Replacements in a minibinder against a flavin-nucleotide-binding protein

The target was a flavin-nucleotide-binding protein from Lactobacillales.

Target sequence: MKLTTDMKRLITENLAYIATVDNDGNPDIGPKMSIRVYDDETIVYDELTGKQTMANIENNGKAIIAVANESEMSGYRFSGPTQIIREGAFFEDATKWSVDGKHPLPKAAGVMKIEKIWTLAPGPTAGTPVTETEK

Starting binder: GKLSYEEYIALLRAAFKAGESGDIDLIDAAIKLMLDVYNAVDSPAHKQEILDLGFEFQDKVEDVYFPYIN

Co-folded model of the target and the binder:
Amino acid sequence: MKLTTDMKRLITENLAYIATVDNDGNPDIGPKMSIRVYDDETIVYDELTGKQTMANIENNGKAIIAVANESEMSGYRFSGPTQIIREGAFFEDATKWSVDGKHPLPKAAGVMKIEKIWTLAPGPTAGTPVTETEK
Amino acid sequence: GKLSYEEYIALLRAAFKAGESGDIDLIDAAIKLMLDVYNAVDSPAHKQEILDLGFEFQDKVEDVYFPYIN
């Protein structure tokens, strides 16, 4: 699933949130300043504390990322298989992002391969999926 | 001139100790110093030691300082 220019802009310009769920169905949500575009089909973020978000993703690979801009009345939600990566190119990218931006160091990279996208923009398509995905 | 690795580590440990007070500005300064020291050392082993110290410090202050969630 490819990101549009507008999706990339919103992710870059706004604080995004990641929601996960444990195997018992307990939800978790938090902001991640490091949520960013890796490529047209991949969103990444830095795992700092290695706590509930990381544990949930390691257990089931399920996440939703949301971003919105209140003044524009615009936003998107993204989902797909999500992994915790502790070495290699994704982890090196996460470390470099933190070093370059003088942010806290990551223990791992969170990596989402995008499968579903929903729009939150006023108009006839508001709340509808941008693409249909199969379970 | 340049500091020795041991001098860098002494400065970093002092900054981390100060940040353990919970003062947000001291925590921020300590993290920024850690990244500057990380960039200043050349040895991969030294770089890894600095990361390990940084993770230890970040664990100690995580309830007070994570600007991503304030």
């Amino acid at each position: 699933m490819k990101l549009t220019t507008d999706m990339k802009r919103l992710i870059t310009e706004n604080l995004a949130y990641i929601a996960t769920v444990d195997n018992d169905g307990n939800p978790d949500i938090g902001p991640k300043m490091s949520i960013r575009v890796y490529d047209d089909e991949t969103i990444v973020y830095d795992e700092l504390t290695g706590k509930q978000t990381m544990a949930n993703i390691e257990n089931n690979g399920k996440a939703i990322i949301a971003v919105a801009n209140e003044s524009e009345m615009s936003g998107y939600r993204f989902s797909g298989p999500t992994q915790i990566i502790r070495e290699g190119a994704f982890f090196e990218d996460a470390t470099k992002w933190s070093v370059d931006g003088k942010h806290p160091l990551p223990k791992a990279a969170g990596v989402m391969k995008i499968e579903k996208i929903w729009t939150l923009a006023p108009g006839p398509t508001a709340g509808t999926p941008v693409t249909e995905t199969e379970k | 001139g340049k500091l020795s690795y041991e001098e860098y580590i002494a400065l970093l440990r002092a900054a981390f100790k100060a940040g353990e007070s919970g003062d947000i500005d001291l925590i921020d300064a300590a993290i920024k110093l850690m990244l500057d020291v990380y960039n200043a050392v050349d040895s991969p082993a030294h770089k890894q030691e600095i990361l390990d110290l940084g993770f230890e410090f970040q664990d100690k202050v995580e309830d007070v300082y994570f600007p991503y969630i304030n």

Nothing was measured in a lab: the structures and the effects of the replacements were all computed predictions.

1. D36→F/L51→V was made on the starting binder, the first parent, meaning the best design so far. D36 in helix 2 had formed a salt bridge with target K102, and L51 in helix 3 had rested against target L105. What the pair did, basically, was reduce predicted binding, and it was dropped. The variant could not be placed reliably on the target. Losing the charge pair or shortening the leucine could each have been responsible.

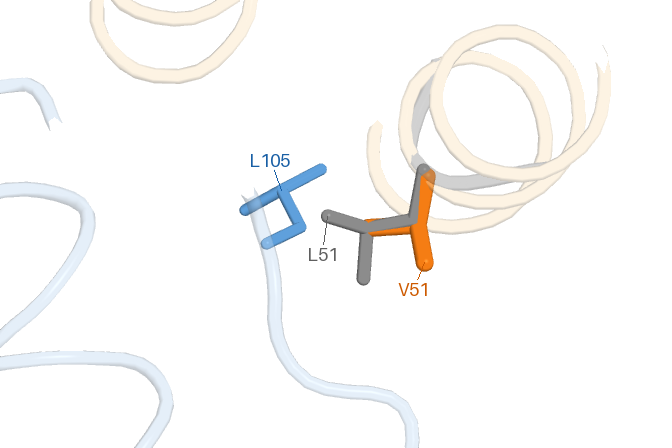
L51→V near target L105, with the variant laid onto the parent's pose, the old side chain gray, the new one orange and the target residue blue. Here and below, any dashes link polar atoms that lie close in one sampled model; only those that persist from model to model count as bonds in the text.

2. Q58→F replaced a helix 3 glutamine that lay against target P104 and hydrogen-bonded to the backbone of target L105. With it, the binder was predicted to hold the target less firmly, so Q58 stayed. No dependable binding mode emerged, but a phenyl ring cannot make that hydrogen bond, which may explain the loss.

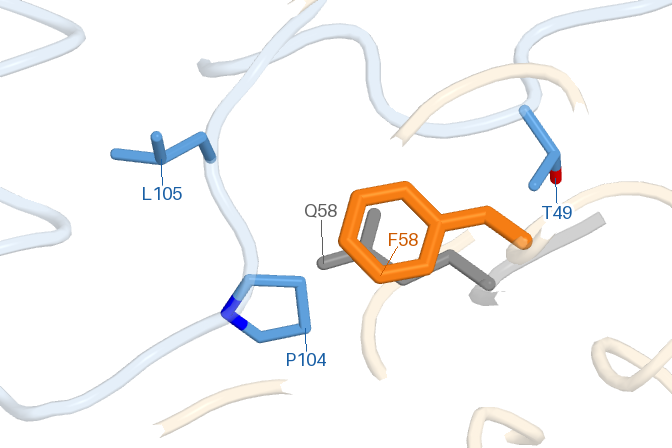
Q58→F with target T49, P104 and L105.

3. D36→Y/D59→Y exchanged two aspartates, on helices 2 and 3, that paired with target K102 and K107 respectively. Under these replacements the modelled interface became weaker, and the parent was kept. The variant's position was uncertain. Neutral tyrosines were presumably poor partners for the lysines, though the cost could not be assigned to either site.

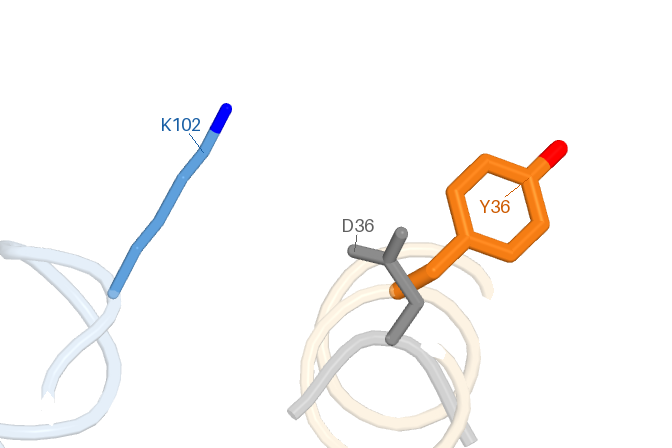
D36→Y beside target K102.

4. Q58→L put leucine where the glutamine met target P104 and the L105 backbone. This variant probably bound the target worse, going by the prediction, and was set aside. Its contacts could not be read with confidence. Leucine is close to glutamine in size, so the missing amide seemed a likelier problem than bulk, consistent with the phenylalanine result.

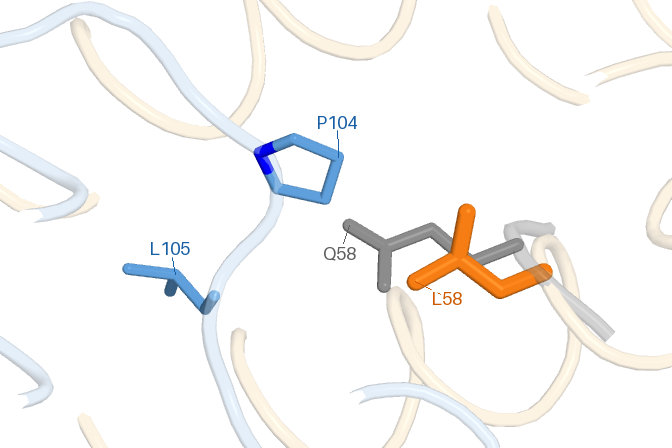
Q58→L with target P104 and L105.

5. I69→F changed a residue in the binder's C-terminal loop that had no consistent contact with the target. With it introduced, the predicted affinity held about steady, and the parent stood. F69 lay against target M33 and L48, its backbone hydrogen-bonded to target K32, and binder N70 reached target T49. Meanwhile binder K32 and L35 lost their contacts with target K102 and L105, so gains at the tail may have been offset along helix 2.

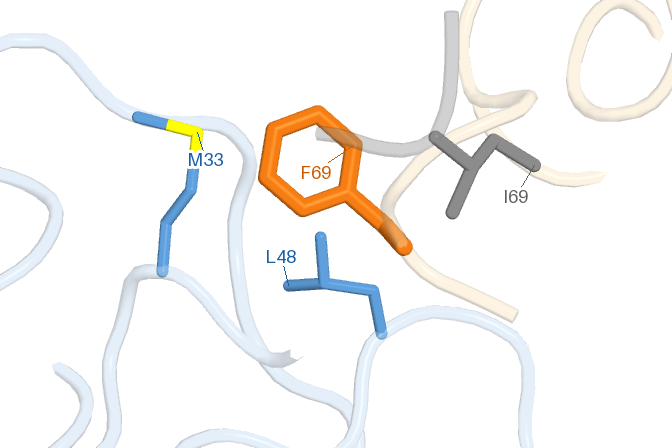
I69→F with target M33 and L48, the parent laid onto the new pose.

6. Q58→F/E62→S removed the glutamine's bond to the target L105 backbone, along with a helix 3 glutamate that touched target T49 and formed a salt bridge with target K51. After these replacements the computed affinity was lower, and neither was kept. There was no trustworthy pose to inspect. Q58→F had already been unfavorable alone, so the most to be said of the serine was that it did not rescue it.

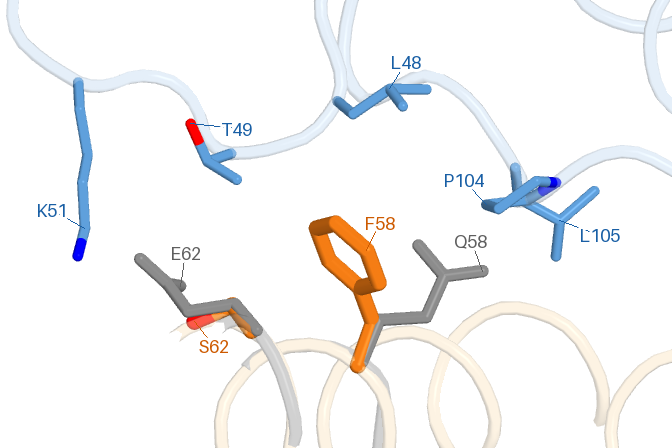
Q58→F/E62→S laid onto the parent's pose, with target L48, T49, K51, P104 and L105.

7. D36→W/Q58→R altered the binder's partners for target K102 and for target P104 and L105. What this did, in the prediction, was reduce binding, and the parent remained. The variant's placement was again unresolved. Removing an acid and adding a base plausibly suited this lysine-rich surface badly, although neither replacement was tested alone.

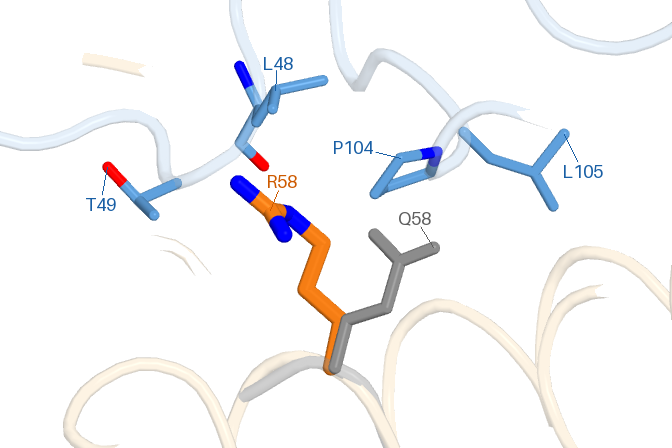
Q58→R laid onto the parent's pose, with target L48, T49, P104 and L105.

8. I69→D put an acid at the loop position where isoleucine had found no lasting partner. With it, the binder was predicted to hold the target far more firmly, and this variant became the parent. D69 formed a salt bridge with target K32 and hydrogen-bonded to the side chain and backbone of target T49, despite the like charge of target E47 nearby. The pose shifted: binder N70 bonded to target D28 and the I29 backbone, and binder E62 paired with target K107. In helix 2, binder I31, K32 and L35 lost contact with target P104, K102 and L105 respectively. The carboxylate probably anchored the tail through polar bonds that neither an isoleucine nor a phenylalanine side chain could offer.

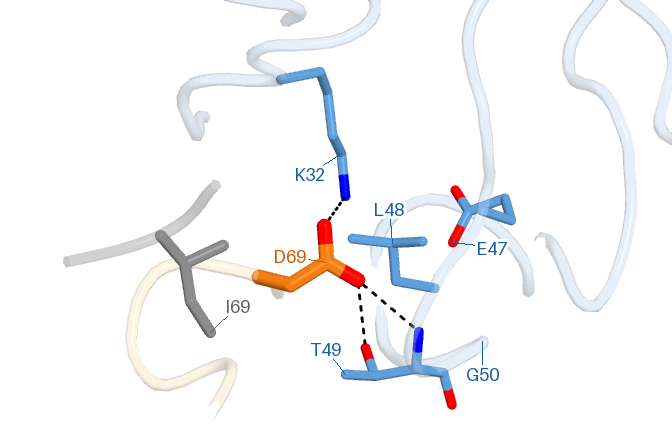
I69→D with target K32, E47, L48, T49 and G50, the preceding parent laid onto the new pose.

9. L35→A trimmed a helix 2 leucine that sat against target V99 and K102. Under this replacement the modelled interface became much stronger, and the alanine was carried forward. A35 still touched both residues, while binder I31 and K32 regained target P104 and K102. The leucine had probably been too bulky for the shifted pose, and a methyl group let the helix settle against the target.

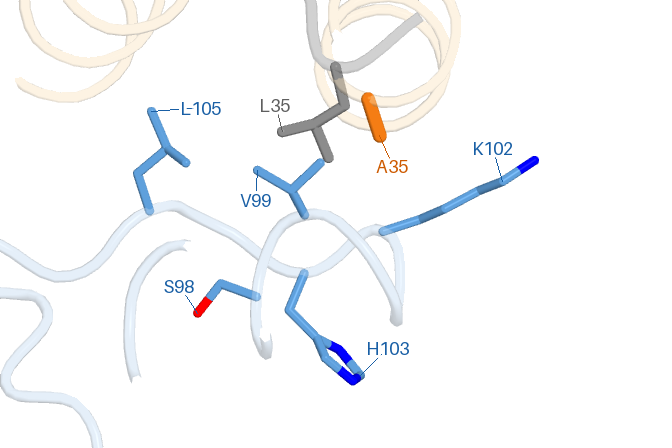
L35→A among target S98, V99, K102, H103 and L105.

10. D69→T replaced the loop aspartate that engaged target K32 and T49. The variant was expected to bind the target worse, so D69 was retained. Threonine only grazed target L48 and T49, and binder N70 lost its main-chain hydrogen bond to the backbone of target T53. Being small and polar was apparently not enough here without the carboxylate.

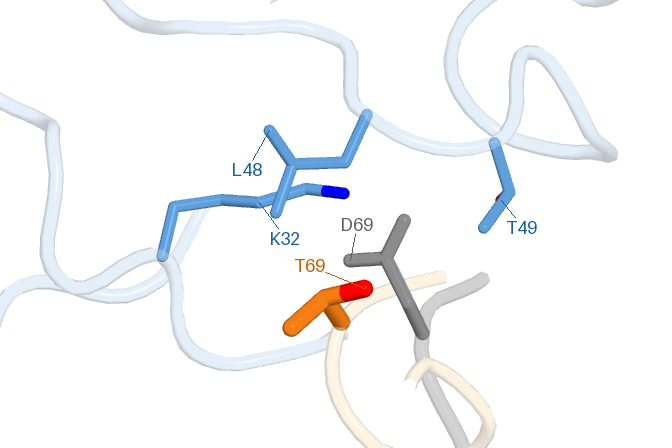
D69→T with target K32, L48 and T49.

11. M34→R/F55→L changed two neighbors of target L105, one on helix 2 and one on helix 3, with F55 also touching target P106. With the pair introduced, the predicted affinity rose, and both passed into the parent. R34 stayed against target L105 and added a hydrogen bond to the backbone of target H103. L55 kept only the L105 contact, and binder A35 left target V99. The new bond or an easier fit for the smaller leucine might have helped, but the two replacements were not separated.

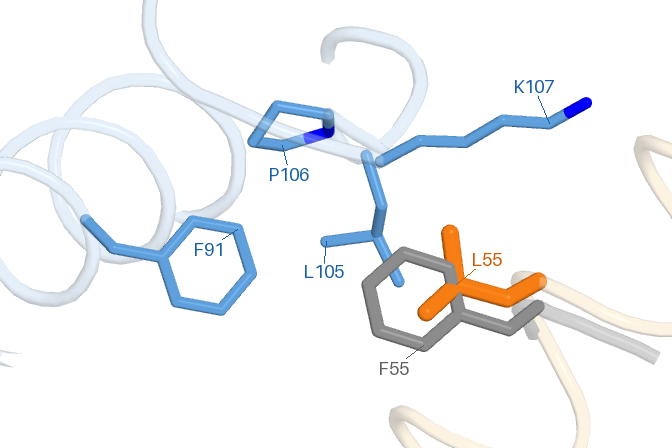
F55→L with target F91, L105, P106 and K107.

12. A35→K/G54→I enlarged the helix 2 alanine beside target K102 and a helix 3 glycine that only brushed target L105. After these replacements the computed affinity was far lower, and both were discarded. K35 reached target V99, D100 and K102, bonding to the D100 backbone, and I54 met target L105. Binder R34 left L105 and gained a bond to the target S98 backbone, while binder I31 lost target P104 and binder D36 lost its salt bridge to target K102. Added bulk at either site may have displaced helix 2, and a positive charge next to K102 could have made matters worse.

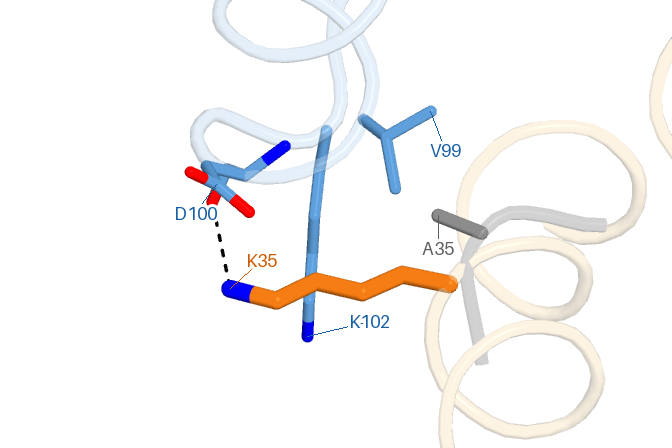
A35→K with target V99, D100 and K102.

13. Q58→F was made on the current parent, where the glutamine touched target P104 and L105 and still bonded to the L105 backbone. What it did, basically, was lower predicted binding, and the glutamine stayed. This time the contacts could be read: the ring kept P104 but lost L105 and the hydrogen bond. Binder F66 also came away from target T49 and P104, although binder D63 gained a salt bridge with target K51. This supported the idea that the amide helped hold helix 3 in register.

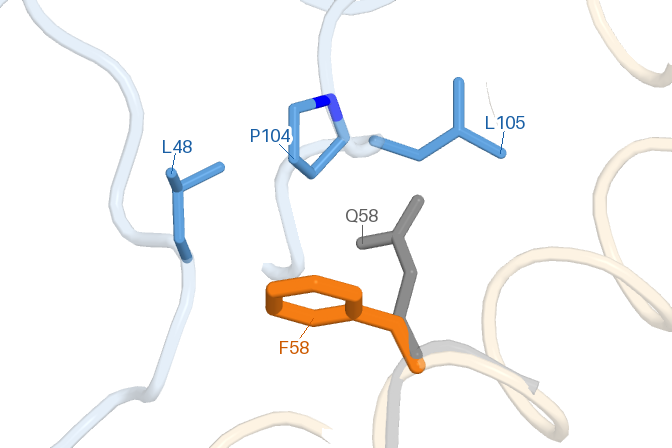
Q58→F with target L48, P104 and L105.

14. N70→M changed the binder's last residue, whose side chain hydrogen-bonded to target D28 and the I29 backbone while its main chain bonded to target T53. With methionine there, the modelled binder held the target less firmly, and N70 was kept. M70 made only glancing contact with target K32. Without the amide, the end of the chain seemed to lose its seat, main-chain bonds included.

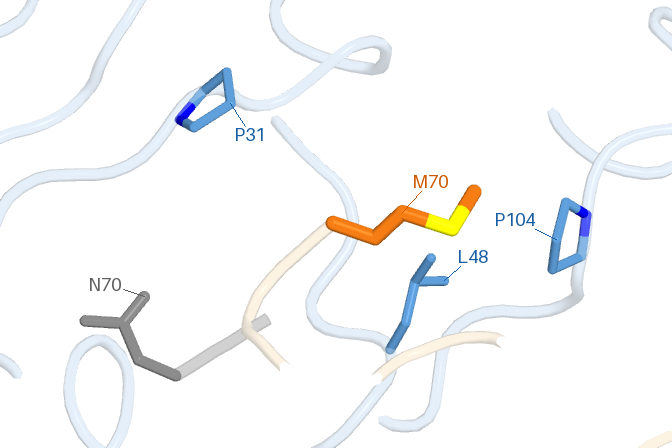
N70→M with target P31, L48 and P104, the parent laid onto the new pose.

15. N39→Y enlarged a helix 2 residue that just reached target V99. Under this replacement the predicted interface became neither clearly stronger nor weaker, and the parent was unchanged. Y39 lay against target V99 and D100 and hydrogen-bonded to D100, while binder N70 lost its bond to the target T53 backbone. These changes may have cancelled, or the added contacts may have been worth little.

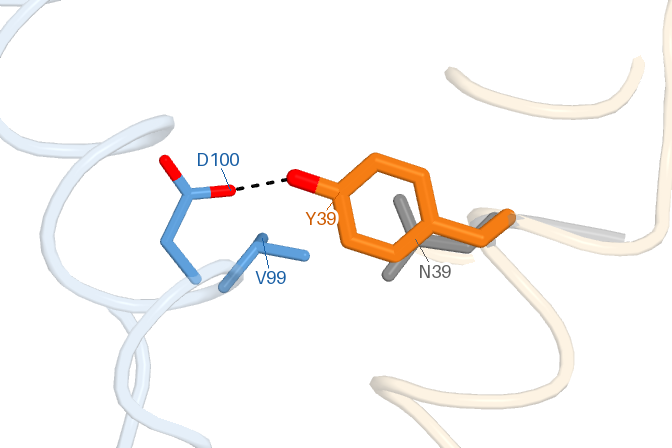
N39→Y with target V99 and D100.

16. R34→L replaced the helix 2 arginine that touched target L105 and bonded to the target H103 backbone. The variant was predicted to bind about equally well, and R34 remained. Leucine kept the L105 contact without the hydrogen bond, and binder A35 regained target V99. That suggested the arginine's bond was dispensable as long as an aliphatic chain covered L105.

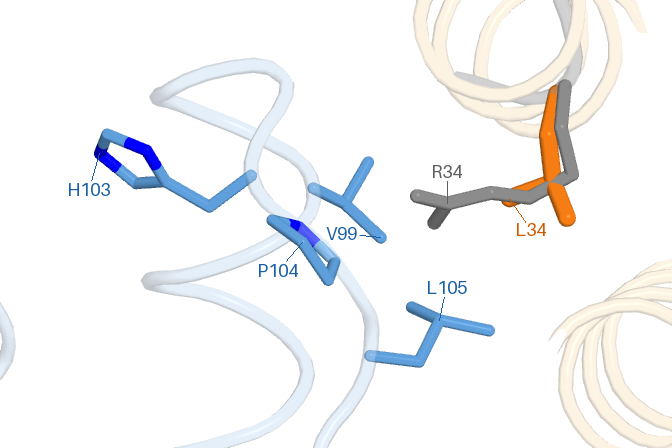
R34→L with target V99, H103, P104 and L105.

17. D52→N neutralized a helix 3 aspartate that had no regular contact with the target. With it introduced, the computed affinity held roughly steady, and it was not adopted. N52 found no partner either, so the charge was probably too far from the target to matter.

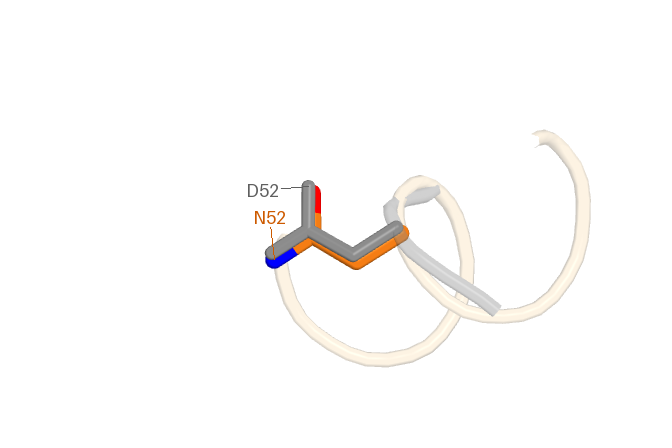
D52→N, with no target residue near enough to be drawn.

The best design came from variant 11 and carried M34→R/L35→A/F55→L/I69→D. It was predicted to bind far better than the starting binder, with a confidently modelled interface.

Final binder: GKLSYEEYIALLRAAFKAGESGDIDLIDAAIKLRADVYNAVDSPAHKQEILDLGLEFQDKVEDVYFPYDN

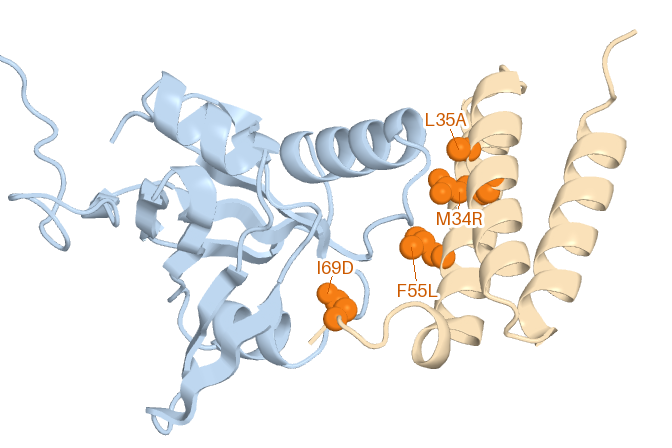
The final complex, with the target pale blue, the binder pale orange and the side chains that differ from the start as orange spheres.

The predictions favored a binder that fitted two helices around the target's K102 to P106 loop and fastened its tail with polar bonds. At the tail, they preferred aspartate at binder position 69, facing target K32 and T49, and asparagine at 70, facing target D28, I29 and T53. On the helices, they preferred a small side chain at 35 and glutamine at 58 to bond to the target L105 backbone. Binder positions 34, 51 and 55 surrounded L105 with aliphatic carbon, and arginine or leucine served about equally at 34. Binder I31, Y38 and F66 added packing but were never varied. The binder acids D36, D59 and E62 met target K102 and K107 and appeared worth keeping, though they were replaced only in combinations.

The predictions disfavored hydrophobic replacements at binder positions 58 and 70, loss of the carboxylate at 69, and bulk at 35 and possibly 54. Extra contacts alone brought no predicted gain when they came at the expense of existing ones.